# Shaping a helical minibinder against SigW

The surface covered by this binder is mostly helical, with a run of leucines, phenylalanines and isoleucine at the target's C-terminus and a mixture of charged and nonpolar side chains on the helices nearby. It belongs to the ECF RNA polymerase sigma factor SigW from Bacteroidota. None of the binders described here was made or assayed, so every structure and outcome is a prediction.

Target sequence: MIYQEDRPTALSVKENFDSIYINNFSRLFLFAKEYVLFDEEAENIVQDIFLMLWEKREALRVDVSLTAYLFTLVKNKCIDFLRHQMVEQMYSENVKHEYNEELNVKLFALESFDHNFSSEEDIETLLRNAIDKLPERCRLIFIKSRIEGKKYKEIAEELNLSVNTVEGQISIALKKLREELKDYLPLLLFLFIC

Starting minibinder, 88 residues: MSEEELRRRLQRIVLDALKEEIQEVLEQLPDMSPKEAKRILRIFIRQLESAVEILESSGDSENNEEIIESLEELIDVLEAHLEAVESQ

Predicted starting complex, target first:
């Protein structure tokens, strides 16, 4: 895991465009669909972002954070769409309270994704740095459990600790990781869970 | 370790952090006004519902079943708290 040596090299968007499109279009489209009311609008938003990516292909490079950058662009277009819809509803004779409330909840949910990633940020580096900030014993136990996949009993035997001590150190690690990651959790949910 | 296995482990870390954040928010609800509590609960519920719908629409719902169940359990807890706040 920790070897690499090499560069976490950003690859040319030009040389990798088809792969980027294939790996991301569907997920970004499904995300946009949840916030804009019509499939056609969601498709237009995502297609426009890929058209922009193609136009800038000589200057942009693929890395782990390119997906986070694309997500940020789609999110901001969805915000723009919802704000426009709310303005149109304000001037409409057929204002429906329930519809406007749904627009508000959707807009507030998107606005909670308040961190805007540039193409230069590295999400895996964010997670690694959060783990590296853990106190040494916490970090060792956390890595053995969550990265190396060892059971708590196995860790306890390796380190000559009780299982209860291992459990307590994991609990401490999770609380500290929450503090480091909480402003990024919506983005991390999209990138790693969805 | 394979890339797929590493991604599953990162998913677990993110899910663990999310659960911890929701627990912290729920412990802080009594210190909030009812308006603030409703707003925060609705935002979390919407985010989790959006994630579930994306996972269900991906066409790979059998592989996502455990994650979806975890998210739905969190939604159920959040909705119970929202209902309690709204009954005030």
């Amino acid at each position: 895991m920790i070897y690499q040596e090499d560069r976490p090299t950003a690859l040319s968007v030009k040389e990798n465009f088809d792969s980027i499109y294939i790996n991301n279009f569907s997920r970004l489209f499904l995300f946009a669909k949840e916030y804009v009311l019509f499939d056609e609008e969601a498709e237009n938003i995502v297609q426009d972002i890929f058209l922009m990516l193609w136009e800038k292909r000589e200057a942009l490079r693929v890395d782990v954070s390119l997906t986070a950058y694309l997500f940020t662009l789609v999110k901001n277009k969805c915000i723009d769409f919802l704000r426009h819809q709310m303005v149109e509803q304000m001037y409409s004779e057929n204002v429906k309270h329930e519809y406007n409330e749904e627009l508000n909840v959707k807009l507030f949910a998107l606005e909670s994704f308040d961190h805007n990633f540039s193409s230069e940020e590295d999400i895996e580096t964010l997670l690694r740095n959060a783990i590296d900030k853990l106190p040494e014993r916490c970090r060792l136990i956390f890595i053995k459990s969550r990265i190396e996949g060892k059971k708590y009993k196995e860790i306890a035997e390796e380190l000559n600790l009780s299982v209860n001590t291992v459990e307590g150190q994991i609990s401490i690690a999770l609380k500290k990781l929450r503090e480091e990651l909480k402003d990024y959790l919506p983005l991390l949910l999209f990138l790693f869970i969805c | 370790m394979s890339e797929e296995e590493l991604r599953r482990r990162l998913q677990r870390i993110v899910l663990d952090a999310l659960k911890e954040e929701i627990q912290e928010v729920l412990e802080q609800l009594p210190d909030m006004s009812p308006k603030e509590a409703k707003r925060i609960l609705r935002i979390f519920i919407r985010q989790l519902e959006s994630a579930v719908e994306i996972l269900e629409s991906s066409g790979d719902s059998e592989n996502n079943e455990e994650i979806i169940e975890s998210l739905e359990e969190l939604i159920d807890v959040l909705e119970a708290h929202l209902e309690a706040v709204e009954s005030q």

The starting design met the target through its first two helices. Each candidate carried mutations chosen by a script and was compared with the parent sequence, meaning the best design up to that point.

## 1. Arg9Lys + Glu24Asp

Arg9Lys + Glu24Asp, both in helix 1, was inferior to the starting design by the score and was dropped. Lys9 kept the arginine's packing and backbone hydrogen bond with target Ile147. Asp24 added a salt bridge to target Arg178 but also sat near the negative charge of target Glu179. Repulsion there may have contributed, although neither mutation was tested alone.

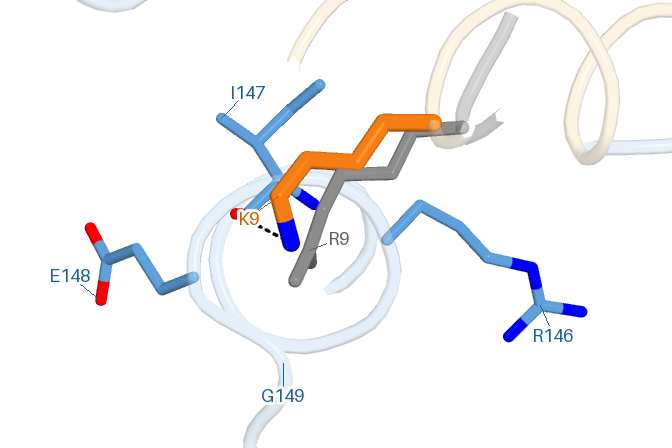
Arg9Lys beside target Arg146, Ile147 and Glu148, with the old side chain in gray, the new one in orange and target residues in blue. Dashes in these pictures mark polar contacts in a single prediction; the text follows the consensus of the predictions, so the two can differ.

## 2. Val14Asn

By the score, Val14Asn was far inferior to the parent sequence. Val14, in helix 1, had rested against target Leu188, Phe192 and Ile193. The variant could not be placed reliably on the target, so its contacts were unknown. A polar amide was probably a poor match for nonpolar side chains that offer it no hydrogen bonds.

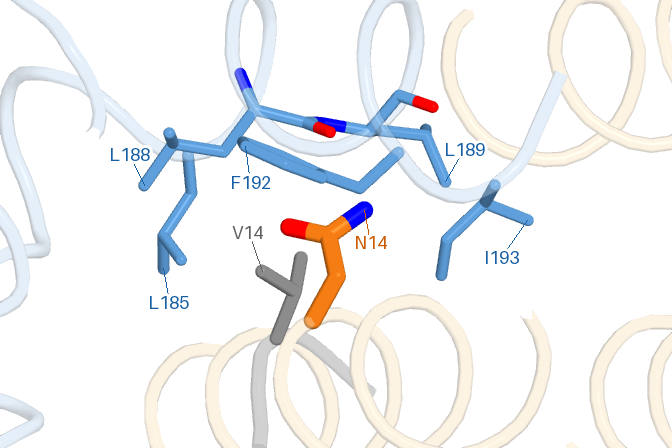
Val14Asn laid onto the earlier design's pose, near target Leu188, Phe192 and Ile193.

## 3. Asp16Glu

Asp16Glu proved superior by the score, and this candidate became the parent sequence. Like the aspartate, Glu16 in helix 1 formed a salt bridge with target Arg146 and touched target Leu174. Elsewhere, binder Lys35 gained a salt bridge to target Glu101. The extra methylene may have let the acid reach its partner more comfortably, but its own contacts showed no clear cause.

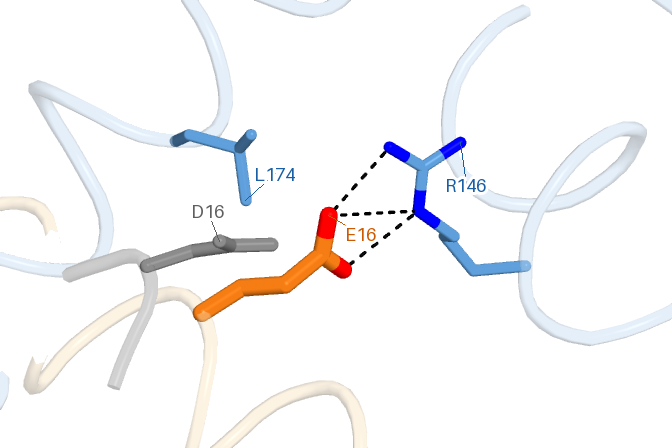
Asp16Glu with target Arg146 and Leu174.

## 4. Val14Trp

The Val14Trp candidate was inferior by a wide margin in the score. The tryptophan hydrogen-bonded to the backbone of target Leu185 and lay against Leu185, Leu188, Leu189 and Phe192, but gave up the valine's contacts with target Leu127 and Ile193. Binder Leu10 also lost target Phe192. Together with the asparagine result, this suggested a site that favors a side chain both nonpolar and compact.

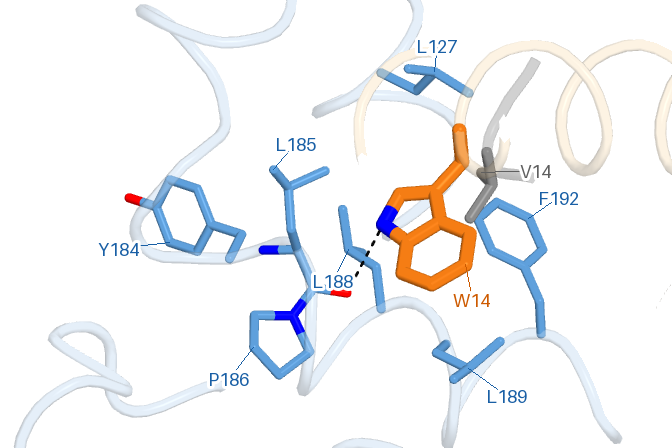
Val14Trp among target Leu185, Leu188, Leu189 and Phe192.

## 5. Glu21Val

Glu21Val scored about level with the parent sequence and was not kept. In helix 1, the valine retained contact with target Arg178 and Leu185 and added Lys182, but could not form the glutamate's salt bridge to Arg178. Binder Glu24 took up a bridge to that arginine, which may have compensated.

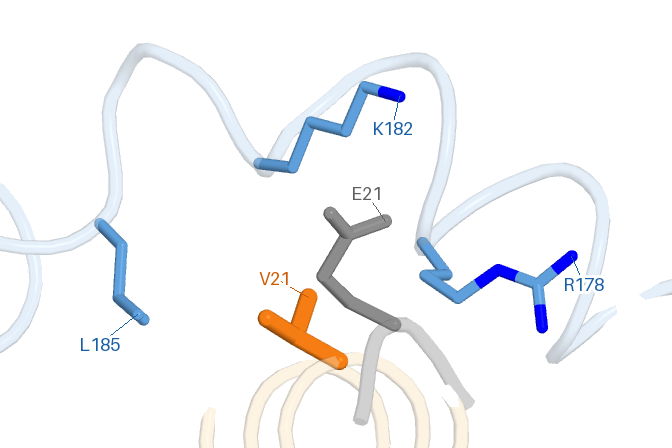
Glu21Val facing target Arg178, Lys182 and Leu185.

## 6. Arg7Asp

Arg7Asp, early in helix 1, came out far inferior by the score. The arginine had leaned on target Phe192, whereas the aspartate found no lasting contact. The binder shifted, and its Arg9 lost the hydrogen bond to the backbone of target Ile147. A short acid probably could not cover the aromatic ring as the long arginine had.

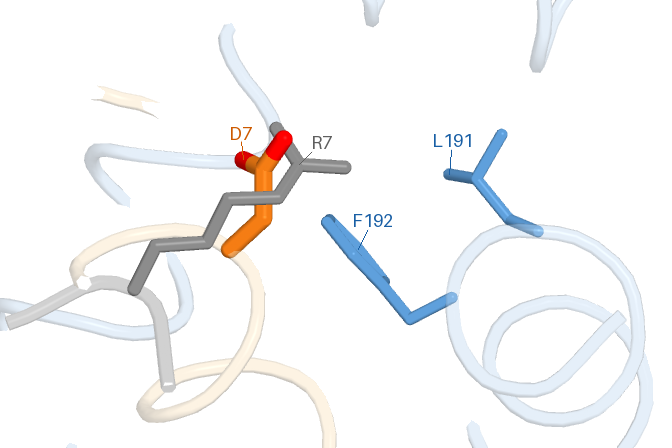
Arg7Asp near target Leu191 and Phe192.

## 7. Leu55Phe

The score rated Leu55Phe inferior, so the leucine stayed. This helix 2 position went from touching target Cys194 to touching Ile193. Meanwhile, in helix 1, binder Val14 lost target Phe192 and binder Glu21 lost target Leu185. The larger ring may have disturbed the way the two helices sat together on the target.

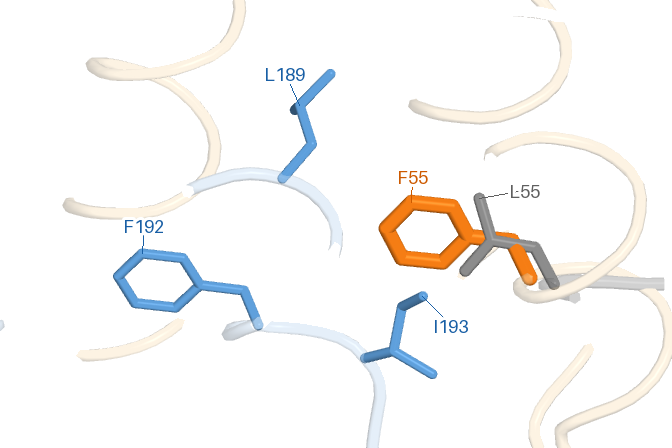
Leu55Phe near target Leu189, Phe192 and Ile193, with the old binder laid onto the new pose.

## 8. Ala17Val + Glu53Lys

Ala17Val + Glu53Lys was superior by the score, and both mutations joined Asp16Glu in the parent sequence. In helix 1, Ala17 had only grazed the target, while Val17 nestled against its Leu177, Arg178, Leu181 and Leu185. In helix 2, Glu53 had merely brushed target Leu30, while Lys53 formed a salt bridge with target Glu34. Fuller packing and a complementary charge were both plausible benefits, but their shares could not be separated.

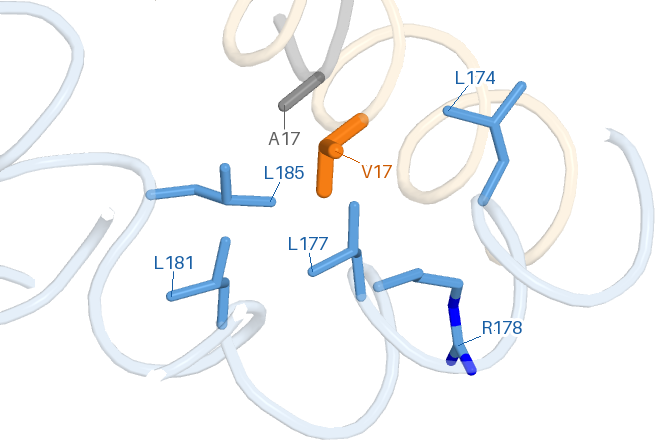
Ala17Val among target Leu177, Arg178, Leu181 and Leu185.

## 9. Gln11Glu

Gln11Glu left the score essentially unchanged and was not adopted. The helix 1 glutamate still lay against target Phe192 and Ile193 but, lacking the amide donor, lost the hydrogen bond to the Phe192 backbone. That bond seemed to matter little while the side chain kept its shape.

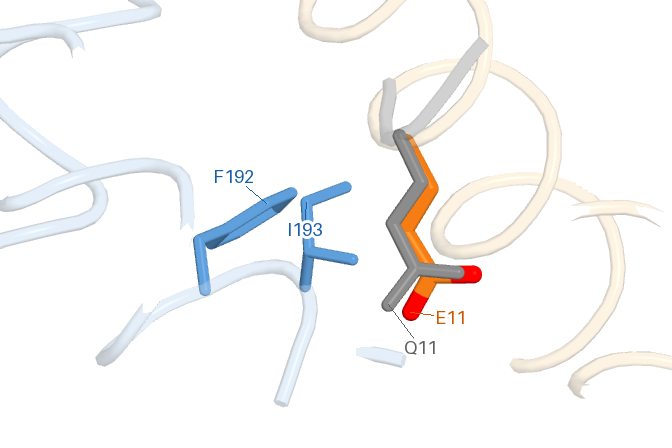
Gln11Glu beside target Phe192 and Ile193.

## 10. Leu71Lys

With Leu71Lys, the design was far inferior by the score. Leu71 had reached from helix 3 to target Leu189, and the lysine met Ile193 instead. Binder Gln11 and Val14 both lost touch with that isoleucine. Putting a charge among these nonpolar groups was probably costly, and it may also have unsettled the binder's own core.

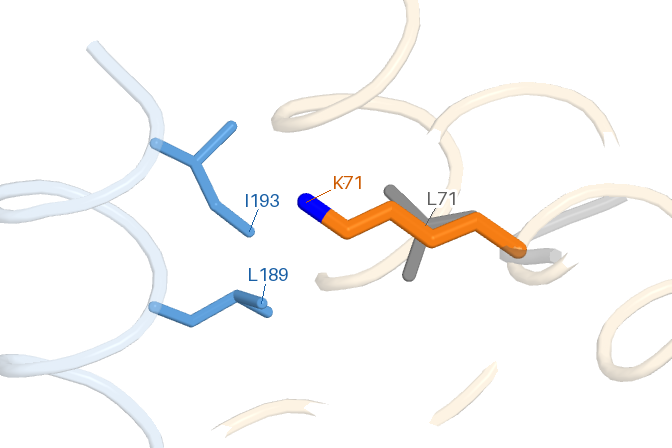
Leu71Lys with target Leu189 and Ile193.

## 11. Arg46Tyr + Leu48Phe

The helix 2 pair Arg46Tyr + Leu48Phe scored on a par with the parent sequence and was set aside. Tyr46 kept a hydrogen bond to the backbone of target Glu34, packed against target Tyr35, Val105 and Lys106, and removed a positive charge from beside that lysine. Phe48 firmed up a marginal contact with target Leu189. These apparently favorable changes did not explain the lack of a gain.

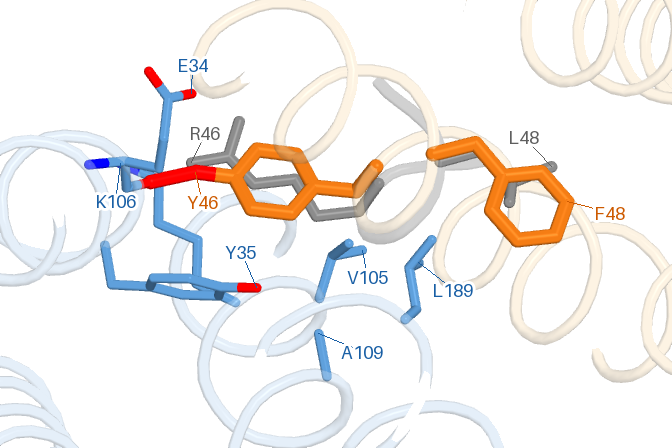
Arg46Tyr + Leu48Phe with target Glu34, Tyr35, Lys106 and Leu189.

## 12. Arg46Leu

Arg46Leu was superior by the score and was carried forward. The leucine gave up the arginine's backbone hydrogen bond to target Glu34 and settled against target Tyr35 and Lys106, while binder Arg39 gained a salt bridge to target Glu101. Relief of repulsion with Lys106 was a likely benefit. Tyrosine had removed that charge too, so its bulk or the accompanying Leu48Phe may have offset the advantage.

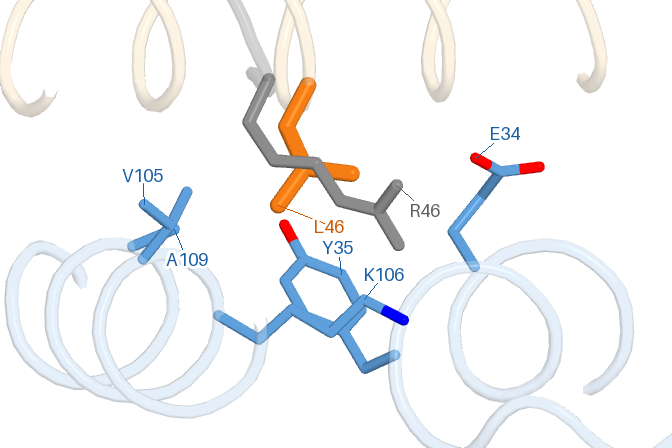
Arg46Leu beside target Glu34, Tyr35 and Lys106.

## 13. Gln11Phe

Judged by the score, Gln11Phe was inferior. The ring kept target Phe192 and Ile193 and added Leu189, but lost the backbone hydrogen bond, and binder Val14 and Leu15 both parted from target Ile193. Because glutamate had lost the same bond without penalty, crowding of these neighbors was the likelier cause.

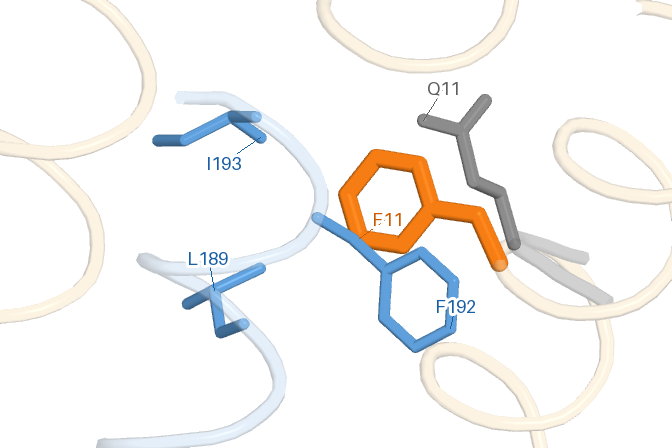
Gln11Phe against target Leu189, Phe192 and Ile193.

## 14. Glu20Leu

Glu20Leu made no appreciable difference to the score, and the parent sequence stood. Both side chains extended from helix 1 to target Leu174 and Arg178. The glutamate had formed no salt bridge there, so its contribution may have been simple packing that leucine could also supply.

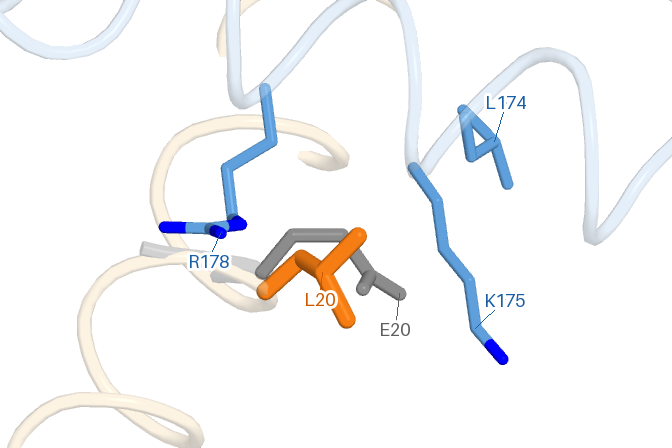
Glu20Leu near target Leu174, Lys175 and Arg178.

## 15. Arg7Phe + Glu56Lys

Arg7Phe + Glu56Lys roughly tied with the parent sequence by the score, and neither mutation was kept. Phe7 stayed against target Phe192, though without the arginine's hydrogen bond to its backbone. Position 56, in helix 2, had no persistent target contact in either form. Set beside Arg7Asp, this hinted that position 7 depended more on covering the ring than on positive charge.

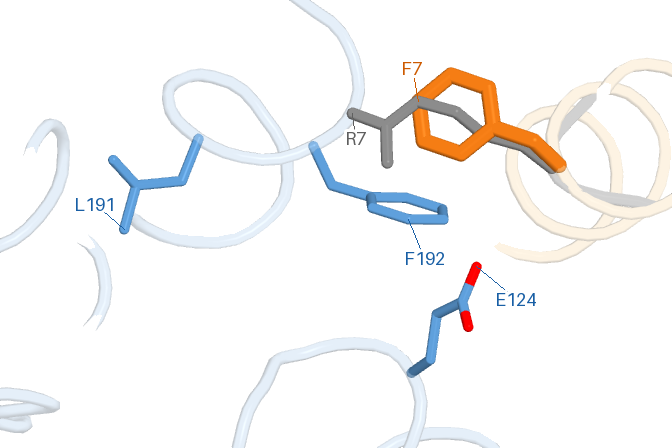
Arg7Phe with target Glu124, Leu191 and Phe192.

## 16. Val17Glu + Lys35His

The candidate with Val17Glu + Lys35His was inferior by the score. Glu17 gained target Leu174 and a hydrogen bond to the backbone of target Arg178, but lost the valine's contacts with target Leu181 and Leu185. In helix 2, Lys35 had lacked a steady partner, and His35 only skimmed target Glu101. A charge in the leucine-lined site was the more probable culprit, although the pairing left that unproven.

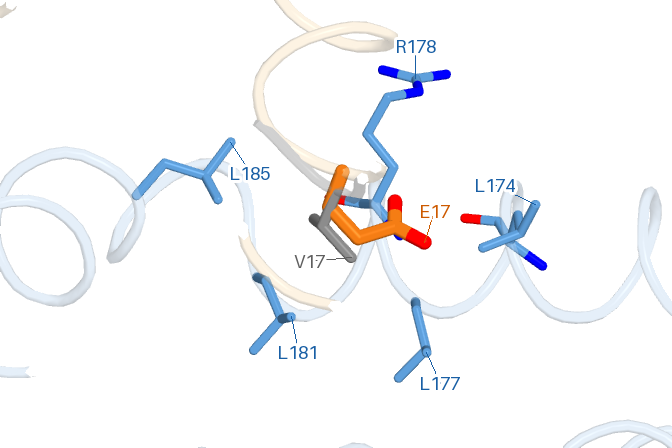
Val17Glu among target Leu174, Leu177, Arg178, Leu181 and Leu185.

## 17. Glu21Asp + Leu46Thr

By the score, Glu21Asp + Leu46Thr was comparable to the parent sequence, which was retained. Asp21 preserved the salt bridge to target Arg178 and the contact with Leu185, and Thr46 touched target Tyr35 and Lys106 as leucine had. The result was consistent with position 46 accepting a modest, uncharged side chain.

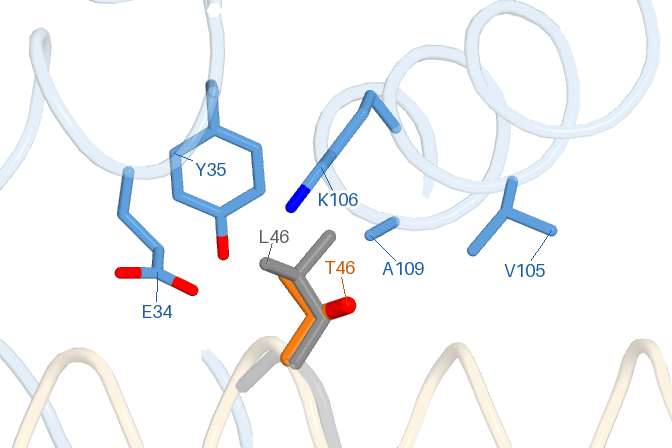
Leu46Thr next to target Glu34, Tyr35 and Lys106.

## 18. Leu10Gln + Leu55Phe

Leu10Gln + Leu55Phe was inferior by the score and was discarded. Gln10, in helix 1, kept target Phe192 and exchanged target Glu124 for Leu127. Phe55 held target Ile193 but lost Cys194, and binder Val14 separated from target Leu127 and Ile193. Leu55Phe had already been inferior alone in an earlier parent sequence, so the effect of the glutamine remained uncertain.

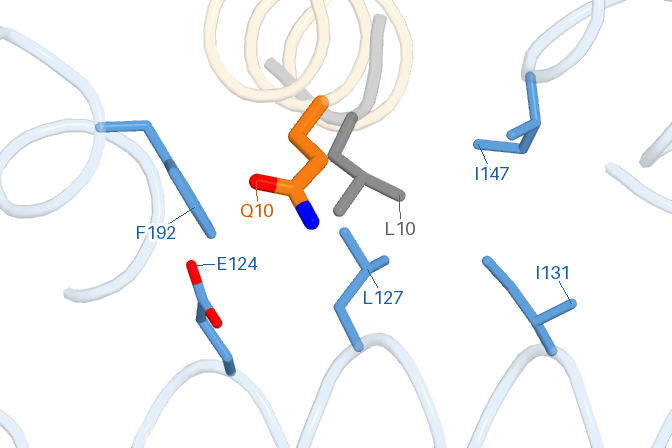
Leu10Gln near target Glu124, Leu127 and Phe192.

## The final design

The best design was candidate 12, carrying Asp16Glu + Ala17Val + Arg46Leu + Glu53Lys. It was far superior to the starting design by the score, and its interface was predicted with confidence.

Final sequence: MSEEELRRRLQRIVLEVLKEEIQEVLEQLPDMSPKEAKRILRIFILQLESAVKILESSGDSENNEEIIESLEELIDVLEAHLEAVESQ

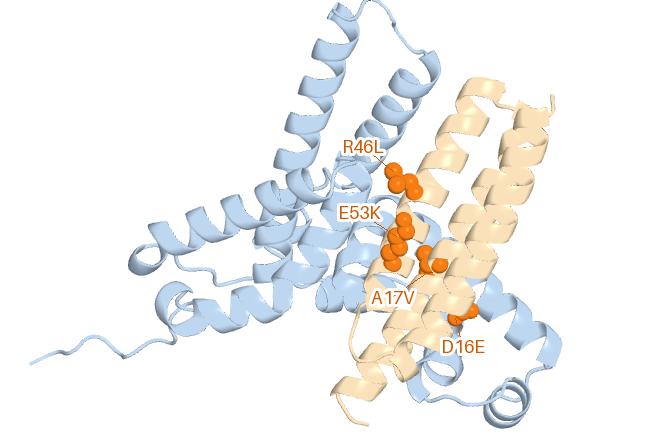
The whole final complex, with the target in pale blue, the binder in pale orange and the side chains that differ from the start as orange spheres.

## What SigW wants from a binder

The predictions favored a close nonpolar fit around the target's C-terminal Leu189, Phe192 and Ile193. Binder Val14 and Leu71 were especially sensitive, and Leu55 was preferred to phenylalanine. Binder position 7 appeared to need a side chain large enough to cover target Phe192, while position 11 accepted glutamine or glutamate.

Further along helix 1, the favored design paired Glu16 with target Arg146 and set a compact, nonpolar Val17 among target Leu177, Leu181 and Leu185. On helix 2, it placed an uncharged Leu46 beside target Lys106 and a positive Lys53 opposite target Glu34, though the gain from Val17 and Lys53 was seen only jointly. Binder positions 20 and 21 tolerated the substitutions tried.

The predictions disfavored polar or charged groups in the nonpolar sites at binder positions 14, 71 and probably 17, a short acid at 7, and aromatic bulk at 11, 14 or 55. Those larger rings found new partners in the models, but other binder residues lost theirs, so each mutation was best judged by what happened across the whole interface.